Interviewer: The target is a HIT domain-containing protein, with this sequence: MDCLFCKIAHEKIAAQVVYEDDNHLAFLDINPVTKGHTLVIPKKHADNFSQLSNQEAKELAGKVHQIARPLVQALGAEGYNLGMNNGPVAGQIIDHVHWHIIPRYGNDNLHLWQRSDYEADLLDQTFEKLQGKIK

The starting minibinder is: SLRRRRERARRAARFANRQMRFFERKGMTFEEAIAMVEEMLEELRARKEAAEGGEQAEELEELIEMFEELLVLLEYRKRQQ

Backbone model:
């Protein structure tokens, strides 16, 4: 129990908490992408989304769903992005699973995910590789 | 830029002051708080080194700066008691 988010969940380090129950916590990101950028975590440590049981993943996603609408309504946001960086290659810097709720406002000029060019046969090759792999 | 640096410093100061009030409410000694912050800094610095630059390293650097400011504040207040 030495990660930053565990310390926040167990009240060793303060955060600006916007929701809490026995199993989950939501608090403001201190380096927000937009006003109200919120992190939602389970209090029980798990490194990333892949480490959650099916039930744990459902409960966390349901909590994100429960929190997002009142959050954006209170802020007057026009919408929101949901995101998760799962693993270090995807930009995860704290090894404690967390969803991002990023409120969106008209003219906020946020640009998500840079697209790149790809070889013409990428889609066909990818599709063939994936056949029968996702059940 | 100079403006961006000043804003980061102000955010770190606000973070440090909020944490200090929290530690006081929890009855944490300066020694306990310093040890915890030093441990967290060690972990964050190791992760930044492993990230080998880029956006992840910059994001970690911002967290490190916040905890470094907190450590400075804790050491200063400890000397005043």
């Amino acid at each position: 129990m030495d990660c930053l988010f565990c310390k926040i969940a167990h009240e060793k380090i303060a955060a600006q908490v916007v929701y809490e129950d026995d199993n989950h916590l939501a608090f403001l990101d201190i380096n927000p992408v937009t006003k109200g950028h919120t992190l939602v975590i389970p209090k029980k440590h798990a490194d990333n989304f892949s480490q959650l049981s099916n039930q744990e993943a459902k409960e966390l996603a349901g909590k994100v769903h429960q929190i997002a609408r009142p959050l954006v309504q209170a802020l007057g946001a026009e919408g929101y992005n949901l995101g998760m960086n799962n693993g270090p290659v995807a930009g995860q810097i704290i090894d404690h699973v967390h969803w991002h709720i990023i409120p969106r406002y008209g003219n906020d000029n946020l640009h998500l995910w840079q697209r790149s060019d790809y070889e013409a046969d990428l889609l066909d090759q990818t599709f063939e590789k994936l056949q029968g792999k996702i059940k | 830029s100079l403006r961006r640096r000043r804003e980061r410093a102000r955010r770190a100061a606000r973070f440090a002051n909020r944490q200090m009030r929290f530690f006081e409410r929890k009855g944490m000694t300066f020694e306990e708080a310093i040890a915890m912050v030093e441990e967290m800094l060690e972990e964050l610095r190791a992760r930044k080194e492993a990230a080998e630059g880029g956006e992840q390293a910059e994001e970690l650097e911002e967290l490190i700066e916040m905890f470094e400011e907190l450590l400075v504040l804790l050491e200063y207040r400890k000397r005043q008691q």

Designer: All the structures and binding outcomes we discuss are computed, not measured.

Interviewer: The first mutant pairs R18K with F22L in the binder's first helix. R18 rests against the target's Q16, and F22 covers its loop from E11 to A14. How does binding compare with the starting design, our template?

Designer: It's predicted to be worse, so the template stays. K18 only grazes the target, and L22 keeps K12 to A14 but loses E11. Binder F15 also trades target I30 for I13. Thinner coverage may be responsible, though neither edit can be singled out.

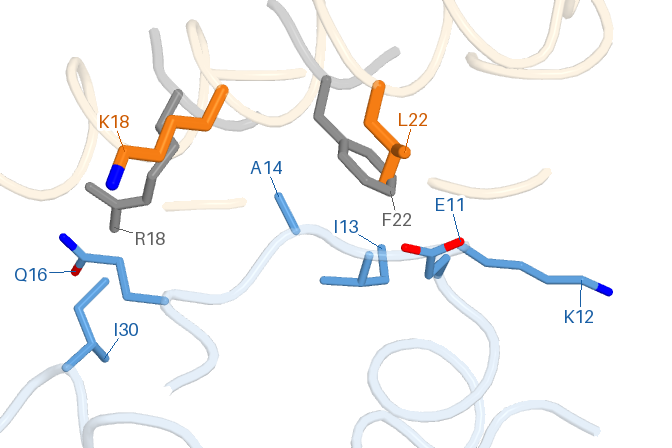
F22L and R18K near target E11 to A14 and Q16, with old side chains gray, new ones orange and target residues blue. Each close-up shows one of several predicted models, with close polar atoms joined by dashes; the description keeps to bonds found in a majority of the models.

Interviewer: Next come M40F, E43P, M66E and F67K. M40 contacts target L4 and K7, E43 skims D2, M66 meets I30, and F67 lies against L4 and I13. Is affinity likely to rise or fall?

Designer: It's predicted to fall sharply, with no reliable binding arrangement. Charges replace hydrophobic side chains facing hydrophobic partners, and proline can disrupt the second helix. Any of these could contribute.

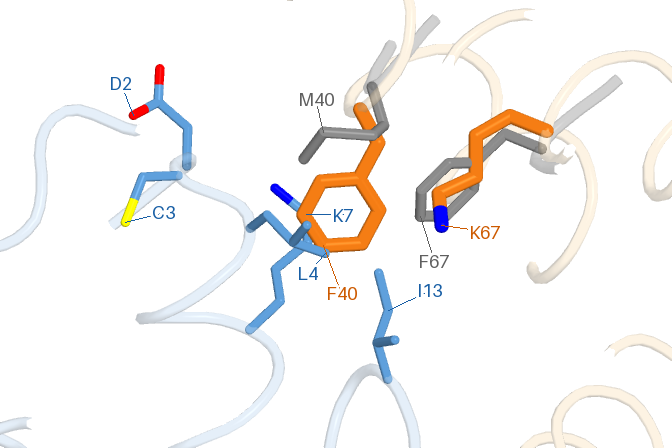
M40F and F67K overlaid on the template's pose, near target L4, K7 and I13.

Interviewer: Take Q19M with F67L. Q19 touches target A14 and hydrogen-bonds to its backbone, while F67 contacts L4 and I13. Keep or drop?

Designer: Drop it: predicted binding suffers badly, and the binder's placement becomes uncertain. Methionine lacks the amide for that hydrogen bond, and leucine offers less surface than phenylalanine. I can't separate their effects.

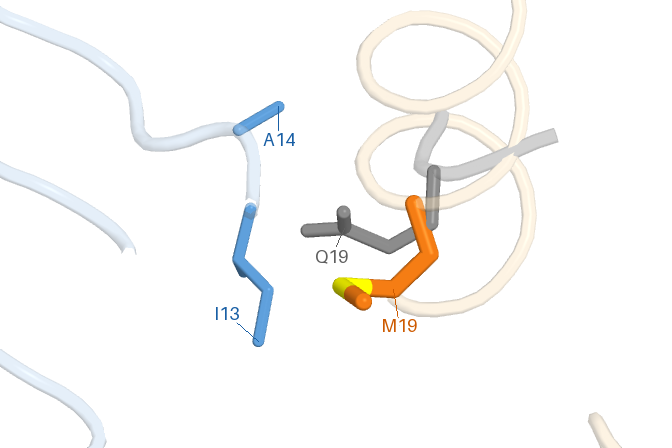
Q19M overlaid on the template's pose, beside target I13 and A14.

Interviewer: E43Q changes a second-helix glutamate that just brushes target D2. How does it compare with the template?

Designer: It's predicted to bind better and becomes the template. Q43 hydrogen-bonds to the backbone of D2. The amide can donate a hydrogen bond and removes a negative charge near an aspartate, both plausible advantages.

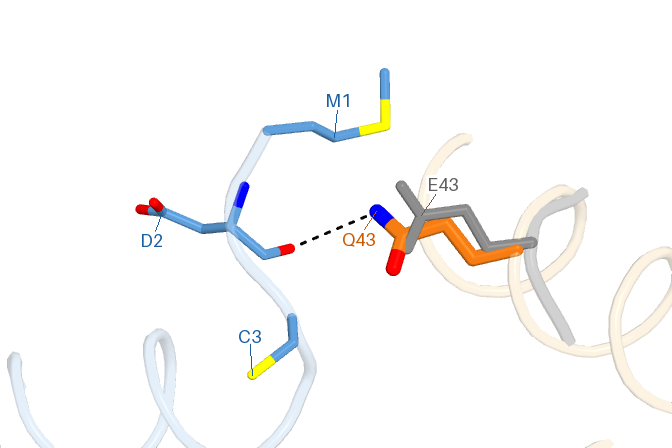
E43Q beside target M1, D2 and C3.

Interviewer: Q19N shortens the side chain bonded to the target's A14 backbone. Would affinity go up or down?

Designer: Probably neither, by the prediction, so the template is unchanged. N19 preserves the bond and the packing, and binder R18 now touches A14 too. The shorter amide apparently does the same job.

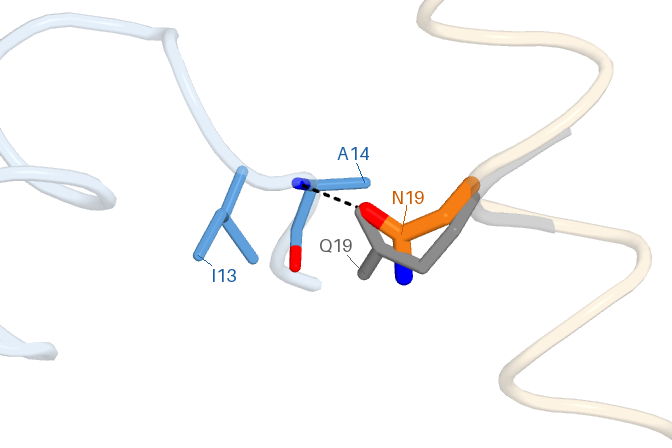
Q19N beside target I13 and A14.

Interviewer: Q19R puts arginine at that same contact with A14. Would you keep it?

Designer: No. Predicted binding is far worse, and no convincing complex forms. Arginine can donate hydrogen bonds, but its length or charge probably suits this spot poorly compared with a neutral amide.

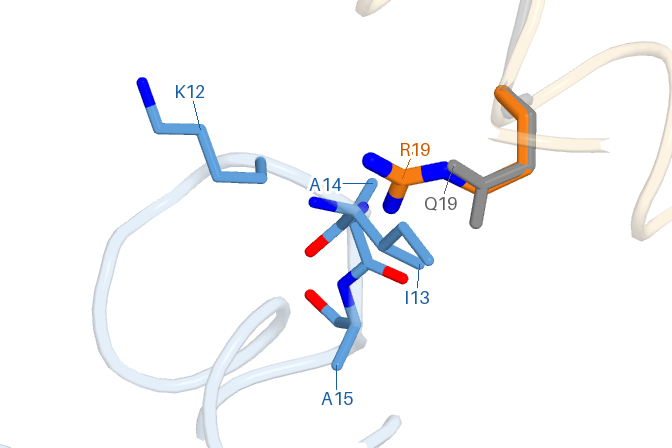
Q19R overlaid on the template's pose, near target K12 to A15.

Interviewer: In the third helix, E62 hydrogen-bonds to target N31. How does E62N compare?

Designer: Modelled binding is comparable, and the template stays. N62 hardly reaches N31, which suggests the lost bond contributes little.

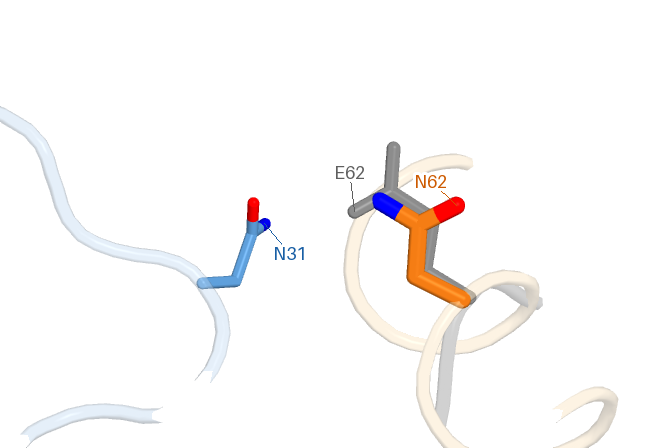
E62N beside target N31.

Interviewer: E7R and E31D alter binder residues with no lasting target contact. Do you expect a gain or a loss?

Designer: Affinity is expected to hold, so neither is carried forward. Both positions stay clear of the target. Binder R47 adds a hydrogen bond to the target's I93 backbone, without evident benefit.

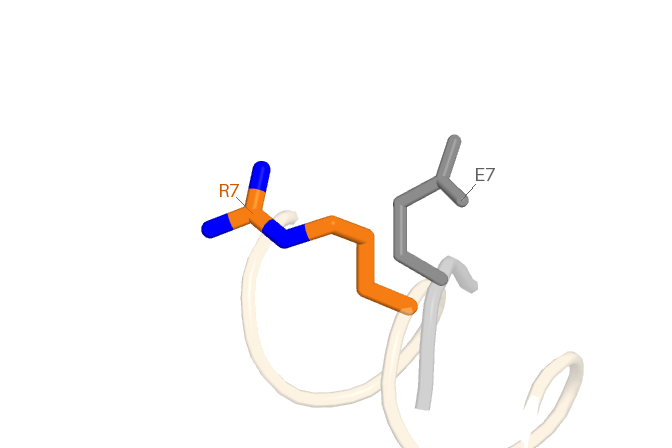
E7R, with no target residue close enough to draw.

Interviewer: Now R18Y, E39I, R47E and E62R. R18 contacts target Q16, E39 forms a salt bridge with K7, R47 bonds to the Q92 backbone, and E62 bonds to N31. Keep or drop?

Designer: Drop it; predicted binding suffers. Y18 spans A14 and Q16, but I39 loses K7, R62 only grazes N31, and E47 puts a negative charge near target D95. Binder Q43 also loses its bond to D2. Lost polar contacts and repulsion are plausible causes, though the edits aren't separated.

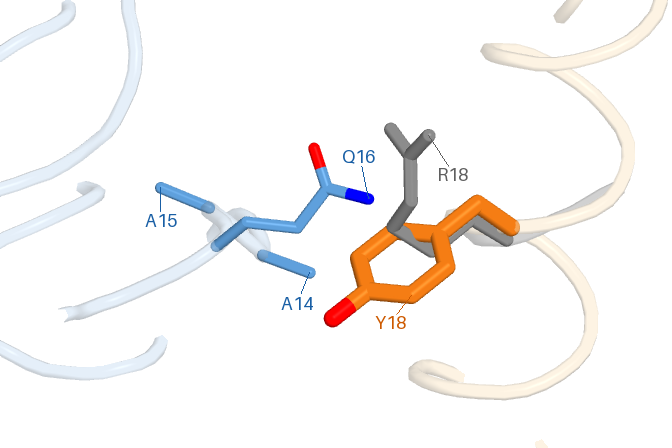
R18Y beside target A14, A15 and Q16.

Interviewer: Consider K26I, M28Q, M36K and L60W. K26 pairs with target E11, the loop residue M28 brushes K12, M36 lies against K7, K12 and I13, and L60 meets I93. How does this mutant compare?

Designer: It's predicted to bind far worse, with no dependable placement. It removes a salt bridge, puts a lysine near the target's lysines, and may crowd I93 with tryptophan. Which matters most is unclear.

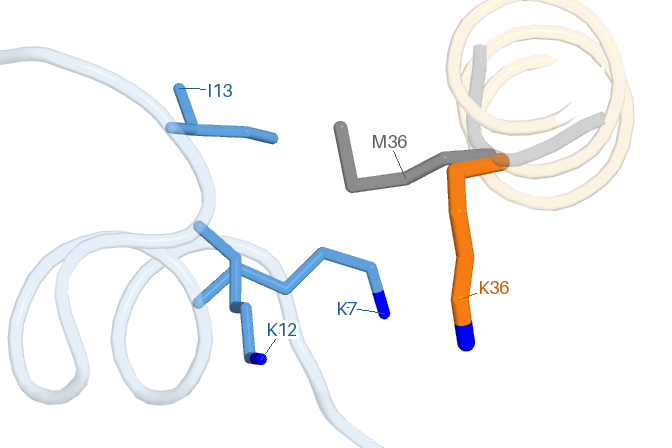
M36K overlaid on the template's pose, near target K7, K12 and I13.

Interviewer: Q19R and M36E together change the contacts with the target's A14 backbone and its K7, K12 and I13 patch. Gain or loss?

Designer: A large predicted loss, again without a trustworthy complex. Q19R did that alone, so we learn little about whether glutamate suits position 36.

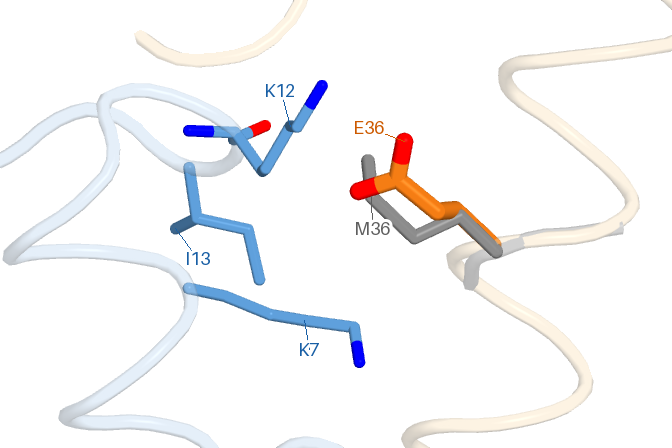
M36E overlaid on the template's pose, near target K7, K12 and I13.

Interviewer: F22V shrinks the side chain covering target E11 to A14. Is it worth keeping?

Designer: Either way; predicted binding hardly shifts, and the template stays. V22 contacts only K12 and A14, and binder K26 loses its salt bridge to E11. Meanwhile, binder R11 bonds to target N31 and Q19 to the K12 backbone, perhaps compensating. The large ring seems dispensable.

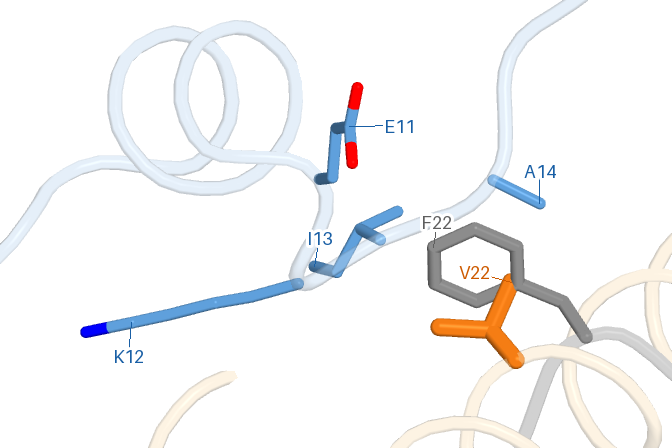
F22V beside target E11 to A14.

Interviewer: R47Y replaces the arginine bonded to the target's Q92 backbone. How does binding compare?

Designer: It's predicted to be worse, so we retain arginine. Y47 lies against I94 and D95 but loses the backbone bond. Ring packing seems a poor substitute for a long, positive hydrogen-bond donor near acidic D95.

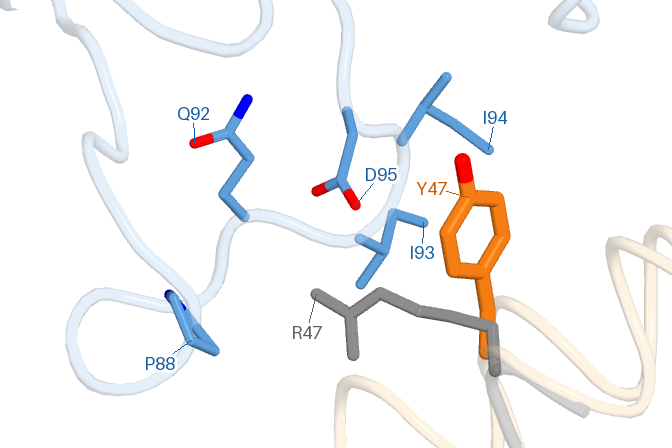
R47Y near target Q92, I93, I94 and D95.

Interviewer: What about R18M with F22H, where R18 contacts target Q16 and F22 covers E11 to A14? Is affinity likely to rise or fall?

Designer: It's predicted to rise, and this becomes the template. M18 rests on A14 and Q16. H22 contacts E11 and A14 and hydrogen-bonds to the E11 backbone, which phenylalanine's ring cannot do. Binder R11 and R47 also gain bonds to target N31 and the I93 backbone. Adding a polar bond while retaining packing may help, but the credit belongs to the pair.

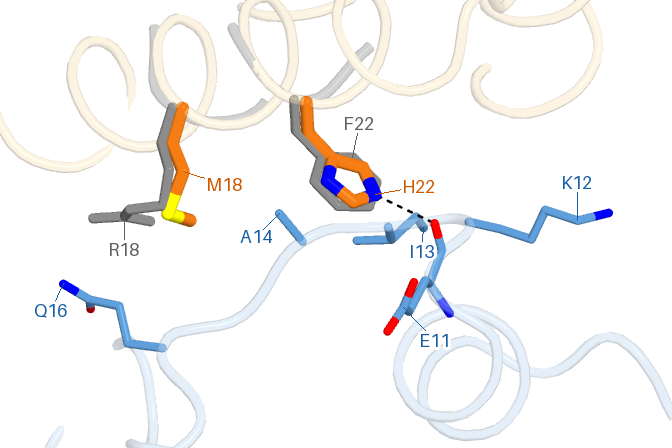
F22H and R18M near target E11 to A14 and Q16.

Interviewer: Next are Q19N, A33G, M36I and M40V. Q19 bonds to target A14, A33 has no stable contact, M36 touches K7, K12 and I13, and M40 touches L4 and K7. Keep or drop?

Designer: Keep it as the new template; predicted binding improves. N19, I36 and V40 retain the same partners, G33 stays clear, and binder E39 now packs against K7. Compact, branched side chains might fit more snugly, but the contacts don't clearly explain the gain. Q19N alone made little difference earlier.

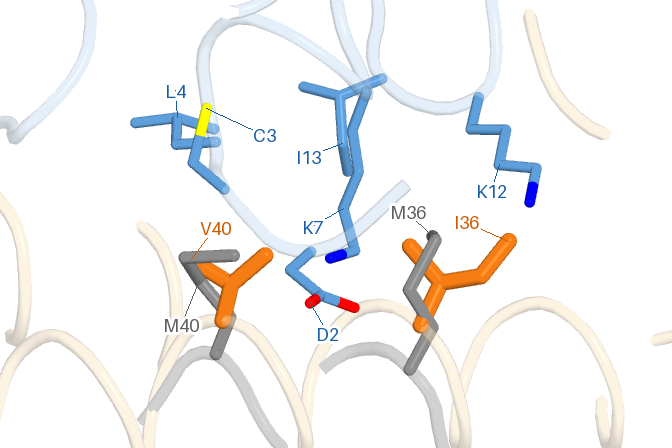
M36I and M40V near target L4, K7, K12 and I13.

Interviewer: Then K26R, Q43E, L60Q and L63H. K26 pairs with target E11, Q43 bonds to the D2 backbone, L60 contacts I93, and L63 lightly touches I30, N31, I93 and I94. How does it compare?

Designer: It's predicted to bind far worse, so the template stands. R26 keeps the salt bridge, E43 shifts to C3 and the L4 backbone, Q60 still meets I93, and H63 contacts I30 and bonds to N31. However, binder R11 and Q56 lose their bonds to N31 and P88, and binder E59 approaches the target's acidic D29. Undoing E43Q and placing polar groups among isoleucines could both be costly.

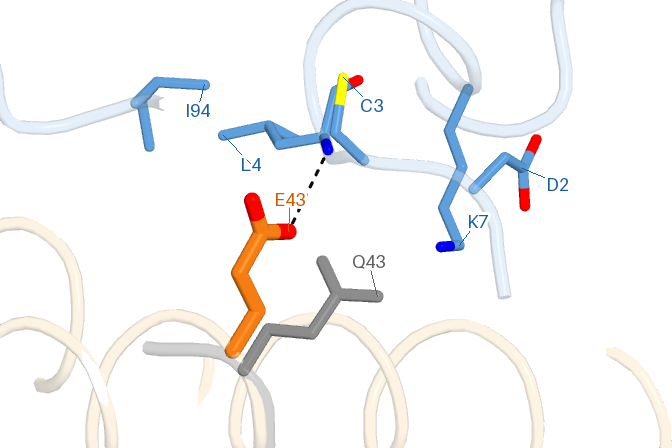
Q43E near target D2, C3, L4 and K7.

Interviewer: E59R reverses the charge of a third-helix residue resting on target I93. Gain or loss?

Designer: Likely neither; modelled affinity holds, and the template stays. R59 keeps the I93 contact and adds a bond to the G91 backbone. Either charge seems acceptable, and an extra bond needn't bring a gain.

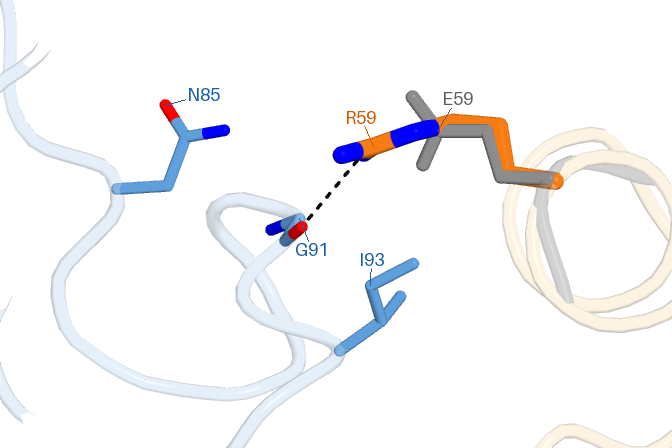
E59R near target N85, G91 and I93.

Interviewer: Take R11L, E39D, R47Y and F67M. R11 bonds to target N31, and E39 pairs with K7. R47 bonds to the Q92 backbone, touches I93 and forms a salt bridge with D95, while F67 contacts L4 and I13. Would you keep it?

Designer: I'd drop it, as predicted binding suffers. D39 preserves its salt bridge and binder E62 bonds to N31, but L11 and M67 scarcely touch the target. Y47 trades its polar contacts for packing on I94 and D95. R47Y was unfavorable alone, so it probably contributes.

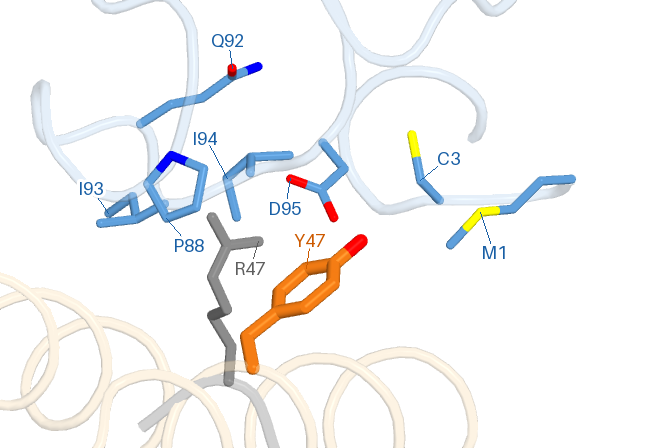
R47Y near target P88 and Q92 to D95.

Interviewer: R11N shortens the first-helix residue bonded to target N31. How does it compare with the template?

Designer: It's predicted to bind comparably, so R11 stays. N11 bonds to both N31 and the I30 backbone, suggesting that a positive charge is unnecessary here.

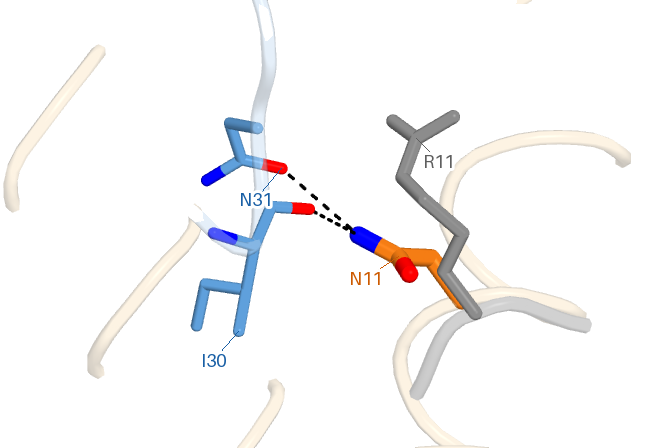
R11N beside target I30 and N31.

Interviewer: Which design comes out best overall?

Designer: The template carrying R18M, Q19N, F22H, A33G, M36I, M40V and E43Q. It's predicted to bind far better than the start, with a confidently modelled interface. Its sequence is: SLRRRRERARRAARFANMNMRHFERKGMTFEEGIAIVEEVLEQLRARKEAAEGGEQAEELEELIEMFEELLVLLEYRKRQQ

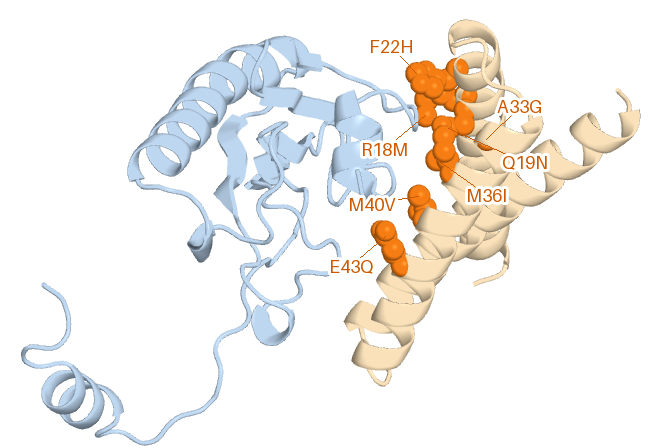
The whole final complex, with the target pale blue, the binder pale orange and side chains that differ from the start as orange spheres.

Interviewer: So what does this target want from a binder?

Designer: The predictions favor hydrophobic packing combined with hydrogen bonds to exposed loop backbone. The clearest evidence, from single edits, supports a neutral amide at binder position 19 against target A14, glutamine at 43 near D2, and arginine at 47 by Q92 and D95. Methionine at 18 and histidine at 22 are favored as a pair along the target's E11 to Q16 loop.

The preferred design also places binder I36, V40 and F67 on the patch formed by target L4, K7, K12 and I13. Its F15 and M66 cover target I30, Q56 and L60 meet I93, and K26 and E39 pair with target E11 and K7. Support for these is less direct, coming from the modelled contacts and combined edits. Positions 11, 59 and 62 tolerate the single polar replacements tried.

The predictions argue against arginine at 19, tyrosine at 47 and glutamate in place of Q43. More tentatively, avoid acidic groups near target D95, proline within the second helix, and charged or polar replacements for the hydrophobic residues at 36, 60, 63, 66 and 67.